# Nanobody mutations at the interface with a bacterial nucleotidyltransferase family protein

The starting design is a nanobody (VHH) that sits with all three CDR loops against a bacterial nucleotidyltransferase family protein, possibly a single domain of it. All structures and effects on binding come from a prediction model, and none is measured.

Target sequence: MDAYPFDTRKLIELCRQHDVAKLSVFGSMVRGEATDESDIDLIVEFSKRKSLLALVALERQLSQALGRKVDLLTEAAISPYLRDRIMREVHVIYEA

Starting design: QVQLVESGGGLVQAGDSLRLACAASGIIINDYKMGWFRQAPGKEREYIARISAIRGTTYYADSVKGRYTISRDNAKNTAYLQMNSLKPEDTANYYCAAEDISRSGRSAELYDYWGQGTQVTVSS

Co-folded model of the target and the binder:
Amino acid sequence: MDAYPFDTRKLIELCRQHDVAKLSVFGSMVRGEATDESDIDLIVEFSKRKSLLALVALERQLSQALGRKVDLLTEAAISPYLRDRIMREVHVIYEA
Amino acid sequence: QVQLVESGGGLVQAGDSLRLACAASGIIINDYKMGWFRQAPGKEREYIARISAIRGTTYYADSVKGRYTISRDNAKNTAYLQMNSLKPEDTANYYCAAEDISRSGRSAELYDYWGQGTQVTVSS
């Protein structure tokens, strides 16, 4: 597994503060296709029920901490058409 | 077959507004990251805006921030670019582009599907 171009320690700290049970990366970061202009694609599973506002807040904080745009999704938000393909490629980077 | 068709371009005067549309077929745009680019004669293709899949988070290049708005209508399977306070330097061929959820950013190379473009000409 290749090192990611972002600081995972900051990411882990935010996950502990925001009721995150699991956080996974997917997309170009996993496939080794990322460039300096790529976004960071993440899938989050929370340990508690969270509002959309809480999801947006975590996304913003992750983006600020990592210095790159983060697109943060839950598995349920991904359409069934794409879900199996995306979930096969994820790499878990935090698990409580 | 995926098809993106831009429309709404034309000749306008400085200060005018224009709304571009990008009608998609062969994909469901809610599952895609949609972007707008433009290319003026003799210049490189310029990233303008993007809207994320699913949640619709928007991002803009500094050159158009505050004047342009990207949006989409999932029921019509169409993305839009609202352009306000147009200037002659906004004259360009405007392209919409799509990439599925797994890649996005500012580089044209991250987008798999492209429209053929619609011309916007802003006279002084």

Numbering is sequential along each chain rather than by an antibody scheme. The binder's K33, R50 and S104 engage a group of acidic strand residues on the target, D39, D41 and D71. In CDR2, binder I54 and R55 lie against target L73, and R55 pairs with target E59. In CDR3, binder D100 pairs with target R85, while I101 rests on target L73, L82 and I86. Each trial mutates the running best, initially this design, and is compared with it.

## Trial 1: M to I at position 34

This CDR1 mutation is predicted to weaken affinity for the target and is not kept. Binder M34 has no consistent contact with the target, yet the variant cannot be docked with confidence. This position usually faces the nanobody core, so a branched side chain may disturb the support beneath the loop.

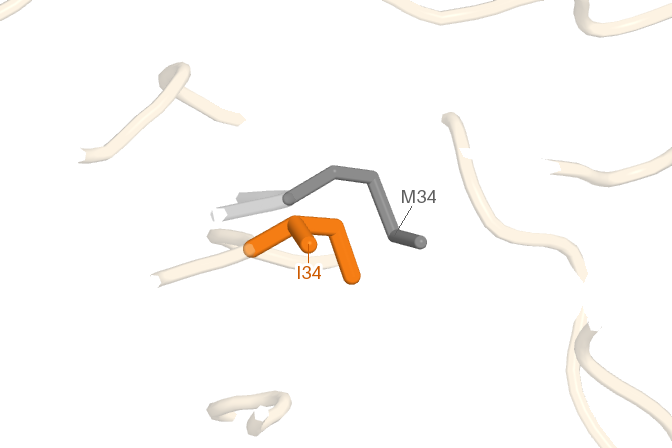
M to I at position 34, with no target residue near enough to draw; close-ups show the old side chain in gray, the new in orange and target residues in blue. These views use one predicted model apiece and draw its polar contacts as dashes; the text counts only contacts that most of the models share.

## Trial 2: D to S at position 31 and K to N at position 33

The S31/N33 variant shows poorer predicted binding and is dropped. In CDR1, binder D31 hydrogen-bonds to target S79 and touches L82, while binder K33 forms salt bridges with target D41 and D71. The variant has no reliable pose. Losing a positive charge beside these aspartates is a plausible cause, but neither mutation is tested alone.

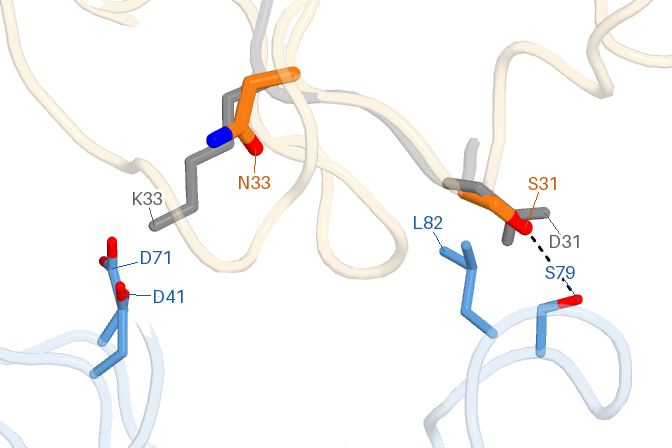
D to S at position 31 and K to N at position 33, with target D41, D71, S79 and L82.

## Trial 3: D to Y at position 100

In silico, this CDR3 mutation should lower affinity, and it is set aside. Binder D100 forms a salt bridge with R85 on a target helix, which a neutral, bulky tyrosine cannot reproduce. The model no longer settles on a pose, suggesting that the charge pair or the smaller side chain matters.

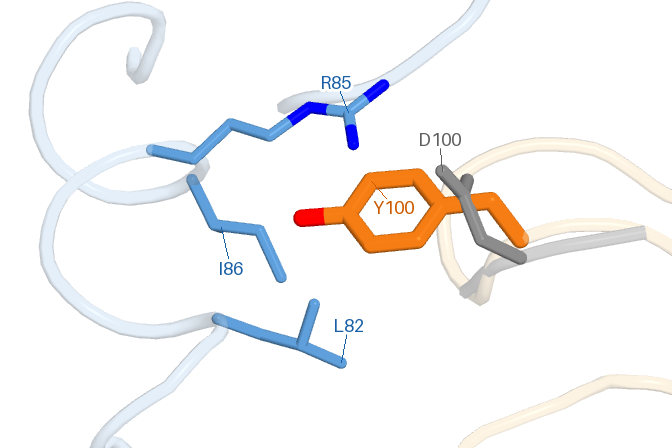
D to Y at position 100, with target L82, R85 and I86.

## Trial 4: E to M at position 99

This CDR3 mutation greatly improves predicted affinity, and the variant becomes the running best. Neither side chain makes lasting contact with the target, so the changes lie elsewhere. Binder S52 and T57 gain hydrogen bonds to target D71, and binder K33 trades its salt bridge with D71 for one with D39. Binder R103 no longer lies near the like-charged target R31, although binder S104 loses a backbone hydrogen bond to target D39. Removing a negative charge may ease the approach to the acidic surface, or methionine may reshape the loop.

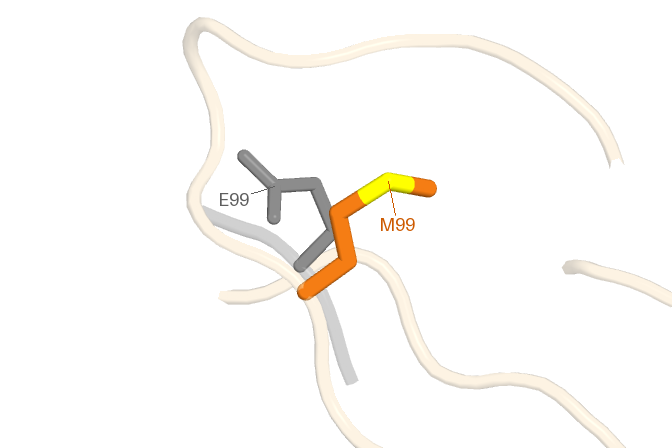
E to M at position 99, with no target residue near enough to draw.

## Trial 5: I to M at position 54 and S to N at position 102

The M54/N102 variant shows much poorer predicted binding and is not retained. Binder I54 in CDR2 fits against target L73, A77 and I78, and the backbone of binder S102 in CDR3 hydrogen-bonds to target S28 and R31. The variant's placement is uncertain. Flexible methionine may fit the hydrophobic patch less well, though asparagine could equally be responsible.

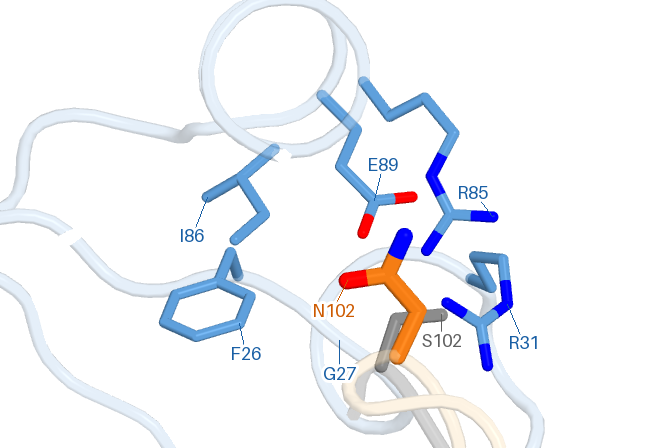
S to N at position 102, with target F26, G27, R31, R85, I86 and E89.

## Trial 6: D to Q at position 31 and I to P at position 101

In silico, this pair should lower affinity sharply, so the running best stands. Binder D31 contacts target S79 and L82, and binder I101 covers target L82 and I86. No dependable pose emerges after mutation. Proline offers less hydrophobic reach and constrains the CDR3 backbone, but its effect cannot be separated from that of glutamine.

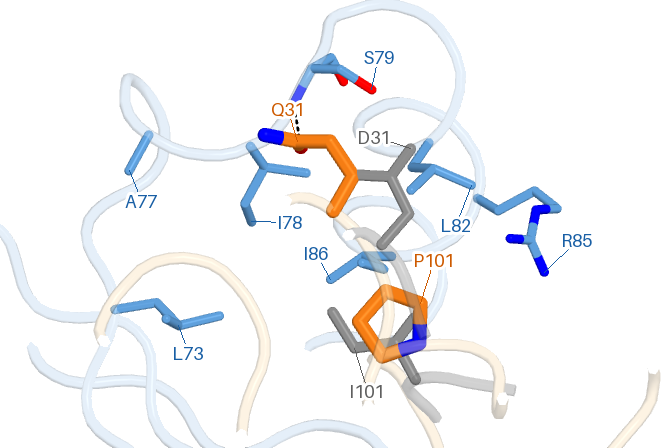
I to P at position 101 and D to Q at position 31, with target L73, A77, I78, S79, L82, R85 and I86.

## Trial 7: R to F at position 55 and S to W at position 102

These mutations greatly weaken predicted affinity and are discarded. Binder R55 pairs with target E59, hydrogen-bonds to the L72 backbone and lies along L72 and L73, while binder S102 bonds through its backbone to target S28 and R31. The model cannot place the variant reliably. Phenylalanine lacks arginine's polar interactions, and tryptophan may crowd its site.

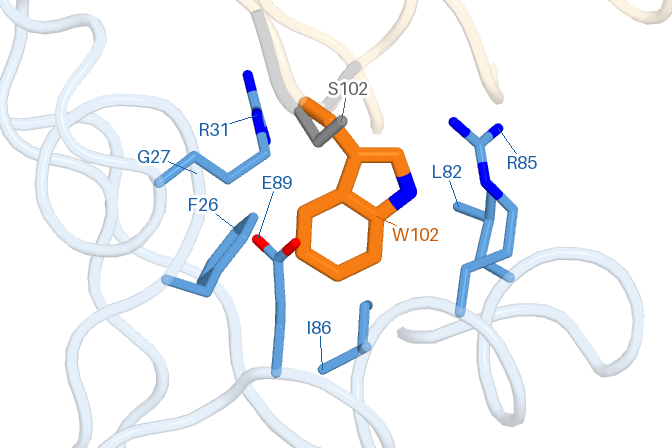
S to W at position 102, with target F26, G27, R31, L82, R85, I86 and E89.

## Trial 8: R to P at position 50 and Y to L at position 59

The P50/L59 variant shows far poorer predicted binding and is dropped. In CDR2, binder R50 forms a salt bridge with target D39, and binder Y59 rests against target D39 and K69. The variant's pose is unresolved. Proline removes the charge and may distort the binder's strand, while leucine gives up the aromatic face.

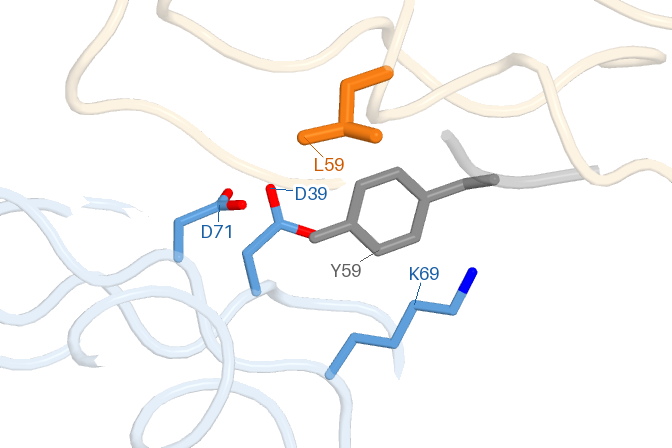
Y to L at position 59, with the variant laid onto the earlier design's pose, beside target D39, K69 and D71.

## Trial 9: R to N at position 106 and L to K at position 110

In silico, this CDR3 pair should raise affinity, and both mutations enter the running best. Binder N106 still touches target E37 but loses the salt bridge that arginine made. Position 110 has no persistent target contact before or after. Elsewhere, binder R50 gains a hydrogen bond to the target E37 backbone, and binder S102 gains hydrogen bonds to target R85 and E89, while binder Y59 stops resting on target D39. A resettling of the loop may outweigh the lost salt bridge, but neither mutation can be credited alone.

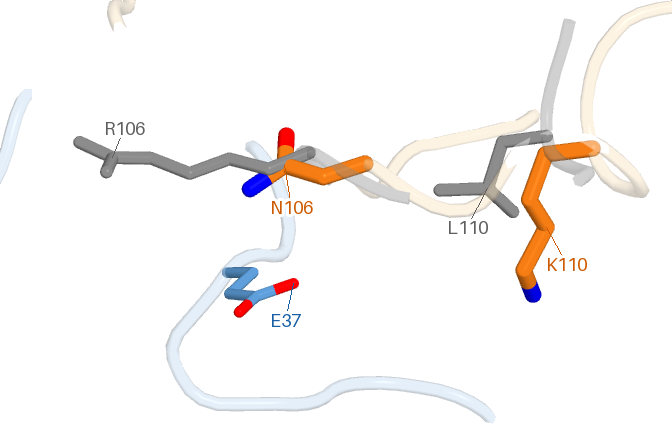
R to N at position 106 and L to K at position 110, with target E37.

## Trial 10: I to V at position 29 and S to L at position 102

These mutations improve predicted affinity and are carried forward in the running best. Position 29 in CDR1 stays out of regular contact with the target. Binder L102 keeps the backbone hydrogen bond to target S28 and exchanges serine's hydrogen bonds with target R31, R85 and E89 for packing against those residues, F26 and I86. Binder S104 gains a hydrogen bond to target D39 and loses those to S28 and S38, while binder I101 leaves target F26. Leucine plausibly fills a partly hydrophobic pocket, although V29 may contribute indirectly.

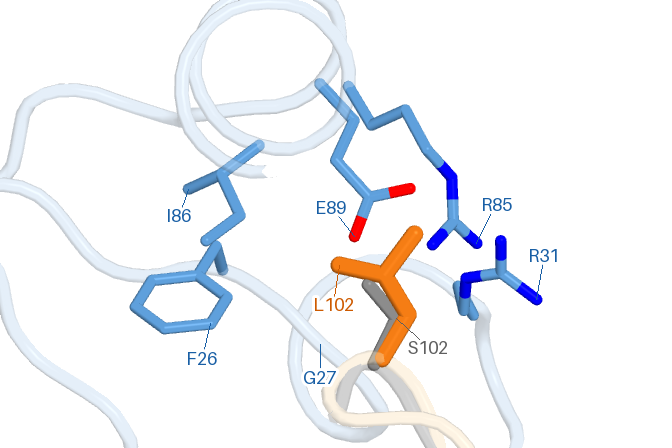
S to L at position 102, with target F26, G27, R31, R85, I86 and E89.

## Trial 11: S to N at position 52 and I to H at position 54

The N52/H54 variant shows much poorer predicted binding and is not kept. Binder S52 hydrogen-bonds to target D71, and binder I54 lies against target L73 and I78. The model finds no convincing arrangement for the variant. Asparagine may be too large beside the aspartate, and histidine too polar for the hydrophobic patch.

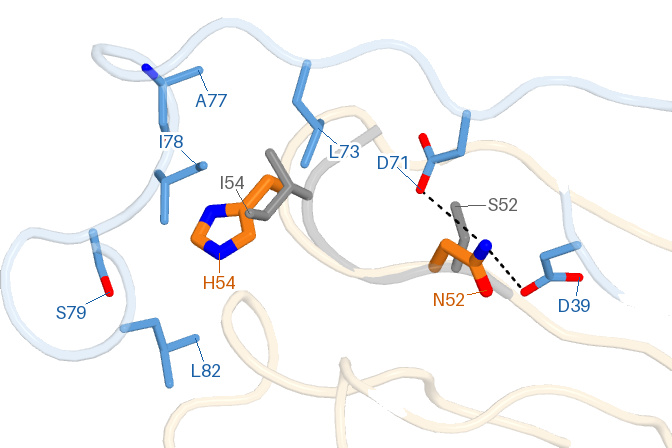
I to H at position 54 and S to N at position 52, with target D39, D71, L73, A77, I78, S79 and L82.

## Trial 12: T to H at position 57 and K to T at position 110

In silico, this pair should lower affinity, and it is set aside. Binder T57 in CDR2 touches target K69 and hydrogen-bonds to D71. Histidine instead hydrogen-bonds to target E59 and merely rests against D71. Binder K110 only grazes target E33, and threonine loses even that. The lost bond to D71 or the lost positive charge may explain the decline.

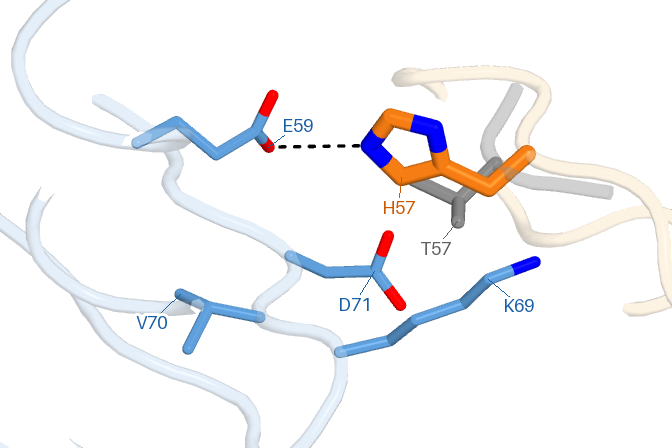
T to H at position 57, with target E59, K69, V70 and D71.

## Trial 13: R to K at position 50

This mutation weakens predicted affinity and is not adopted. Binder K50 keeps the salt bridge with target D39 but loses arginine's hydrogen bond to the E37 backbone. Binder Y59 and S104 also lose hydrogen bonds to target D39, and binder N106 leaves target E37, although S104 gains a bond to target S28. Charge alone seems insufficient, perhaps because arginine's broad guanidinium group organizes the neighboring contacts.

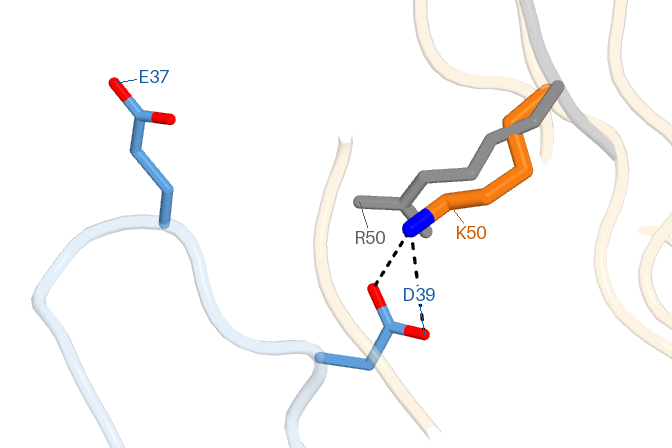
R to K at position 50, with target E37 and D39.

## Trial 14: R to S at position 55 and L to F at position 102

The S55/F102 variant shows far poorer predicted binding and is dropped. Binder S55 hydrogen-bonds to target D71 but gives up arginine's salt bridge with target E59 and its packing along E59, L72 and L73. Binder F102 contacts the same residues as leucine. Nearby, binder I101 shifts from target I86 to F26, and binder R50 and N106 lose contacts with target E37. The missing arginine is the more visible loss, but phenylalanine may also displace CDR3.

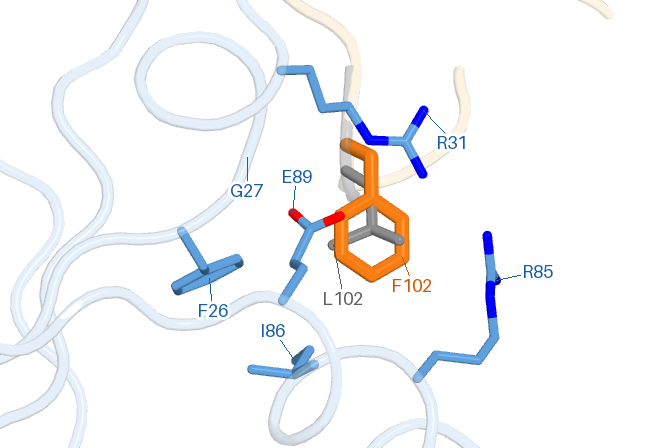
L to F at position 102, with target F26, G27, R31, R85, I86 and E89.

## Trial 15: S to E at position 104 and N to D at position 106

In silico, these CDR3 mutations should lower affinity substantially, and neither is retained. Binder S104 nestles against target S38 and D39, hydrogen-bonding to both the backbone and side chain of D39, while binder N106 touches target E37. The variant lacks a trustworthy pose. Both mutations put negative charge beside acidic target residues, making repulsion a likely cause.

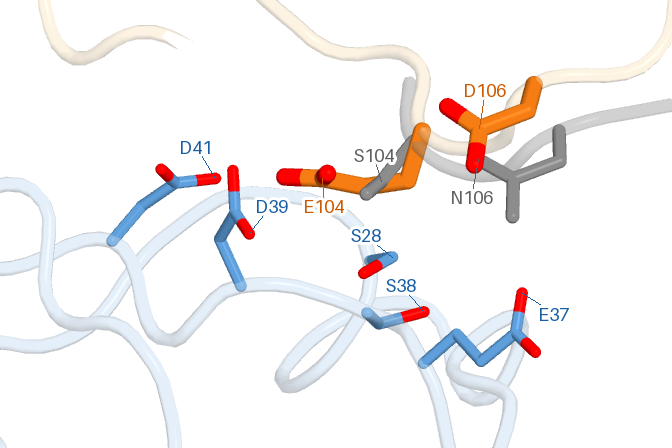
S to E at position 104 and N to D at position 106, with target S28, E37, S38, D39 and D41.

## Trial 16: T to V at position 57 and G to P at position 105

This pair greatly weakens predicted affinity, leaving the running best unchanged. Binder T57 contacts target K69 and hydrogen-bonds to D71, and binder G105 only brushes target E37. The variant does not dock with any certainty. Valine keeps threonine's shape without its hydroxyl, and proline may forbid a CDR3 turn that glycine allows, so either could be responsible.

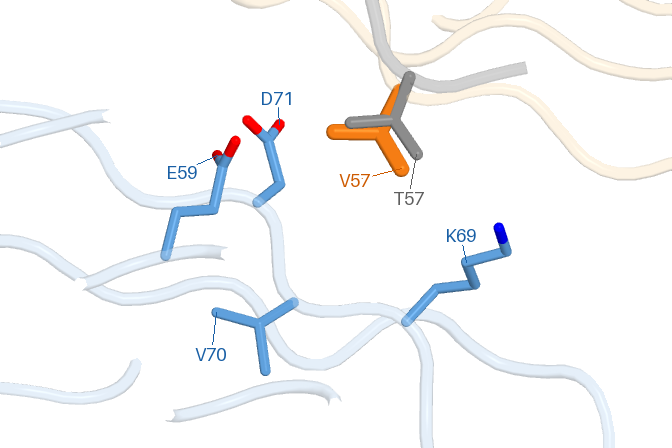
T to V at position 57, with target E59, K69, V70 and D71.

## Trial 17: D to Q at position 31 and T to N at position 58

The Q31/N58 variant shows much poorer predicted binding and is discarded. Binder Q31 still touches target L82, and binder N58 in CDR2 keeps the backbone hydrogen bond to target K69, so the local contacts do not explain the result. The losses lie elsewhere: binder R50 and S104 lose hydrogen bonds to target E37 and D39 respectively, and binder T57 leaves target K69.

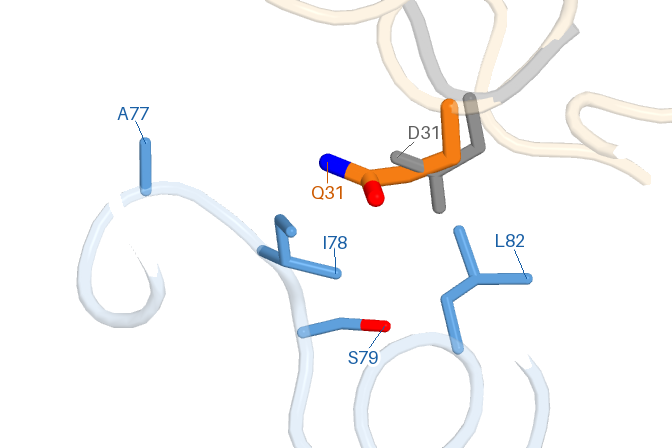
D to Q at position 31, with target A77, I78, S79 and L82.

## Trial 18: S to R at position 52

In silico, this mutation should lower affinity sharply, and it is not kept. Binder S52 hydrogen-bonds to target D71. Arginine would complement that charge, yet the model cannot position the variant confidently. Together with the asparagine variant of trial 11, this suggests that the site has room only for a small side chain.

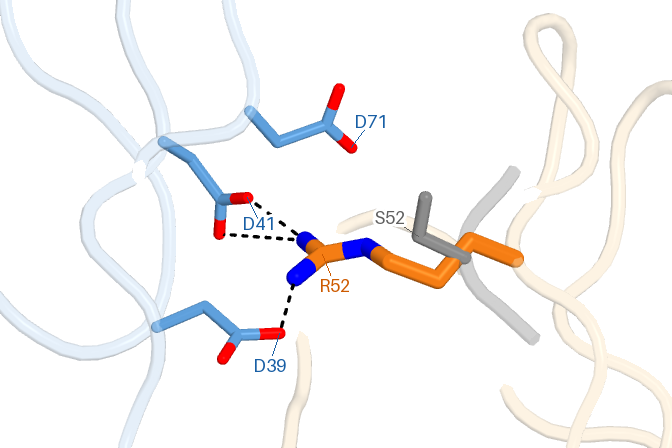
S to R at position 52, with target D39, D41 and D71.

## The final design

The best design overall is that of trial 10. It carries I to V at position 29, E to M at position 99, S to L at position 102, R to N at position 106 and L to K at position 110. Its interface is modelled with confidence, and its predicted binding is far better than that of the starting design.

Final design: QVQLVESGGGLVQAGDSLRLACAASGIIVNDYKMGWFRQAPGKEREYIARISAIRGTTYYADSVKGRYTISRDNAKNTAYLQMNSLKPEDTANYYCAAMDILRSGNSAEKYDYWGQGTQVTVSS

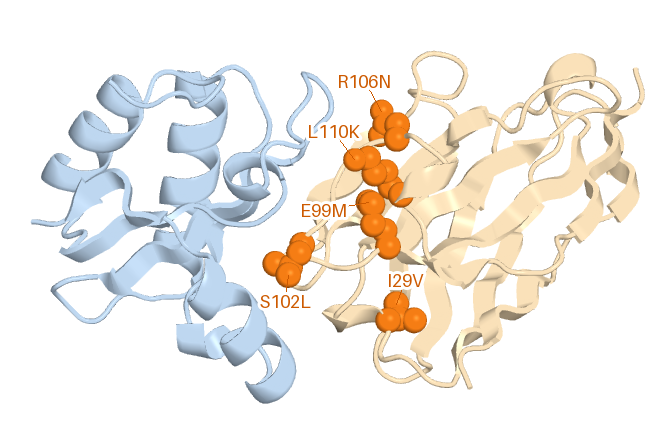
The final complex, with the target in pale blue, the binder in pale orange and side chains that differ from the start as orange spheres.

## What the target wants from a binder

Around the target's acidic E37, D39, D41 and D71, the predictions favor well-placed positive charges and compact hydrogen-bond donors. The binder supplies these with K33, R50 (where lysine is not equivalent), S52, T57, Y59 and S104. Binder R55 adds a long, basic side chain that pairs with target E59, and binder D100 an acidic one that pairs with target R85.

On the hydrophobic surfaces, the predictions favor aliphatic side chains: binder I54 against target L73 and I78, I101 against L82 and I86, and L102 in the pocket by F26 and I86. Positions without direct contact also matter, with methionine preferred to glutamate at binder position 99 and to isoleucine at position 34.

The predictions disfavor acidic residues facing target E37 and D39, bulk at binder position 52, prolines in the contacting loops and removal of the salt bridges at binder positions 33, 55 and 100. The preferences at positions 34, 50, 52, 99 and 100 rest on single mutations. The others come from paired changes and are less certain.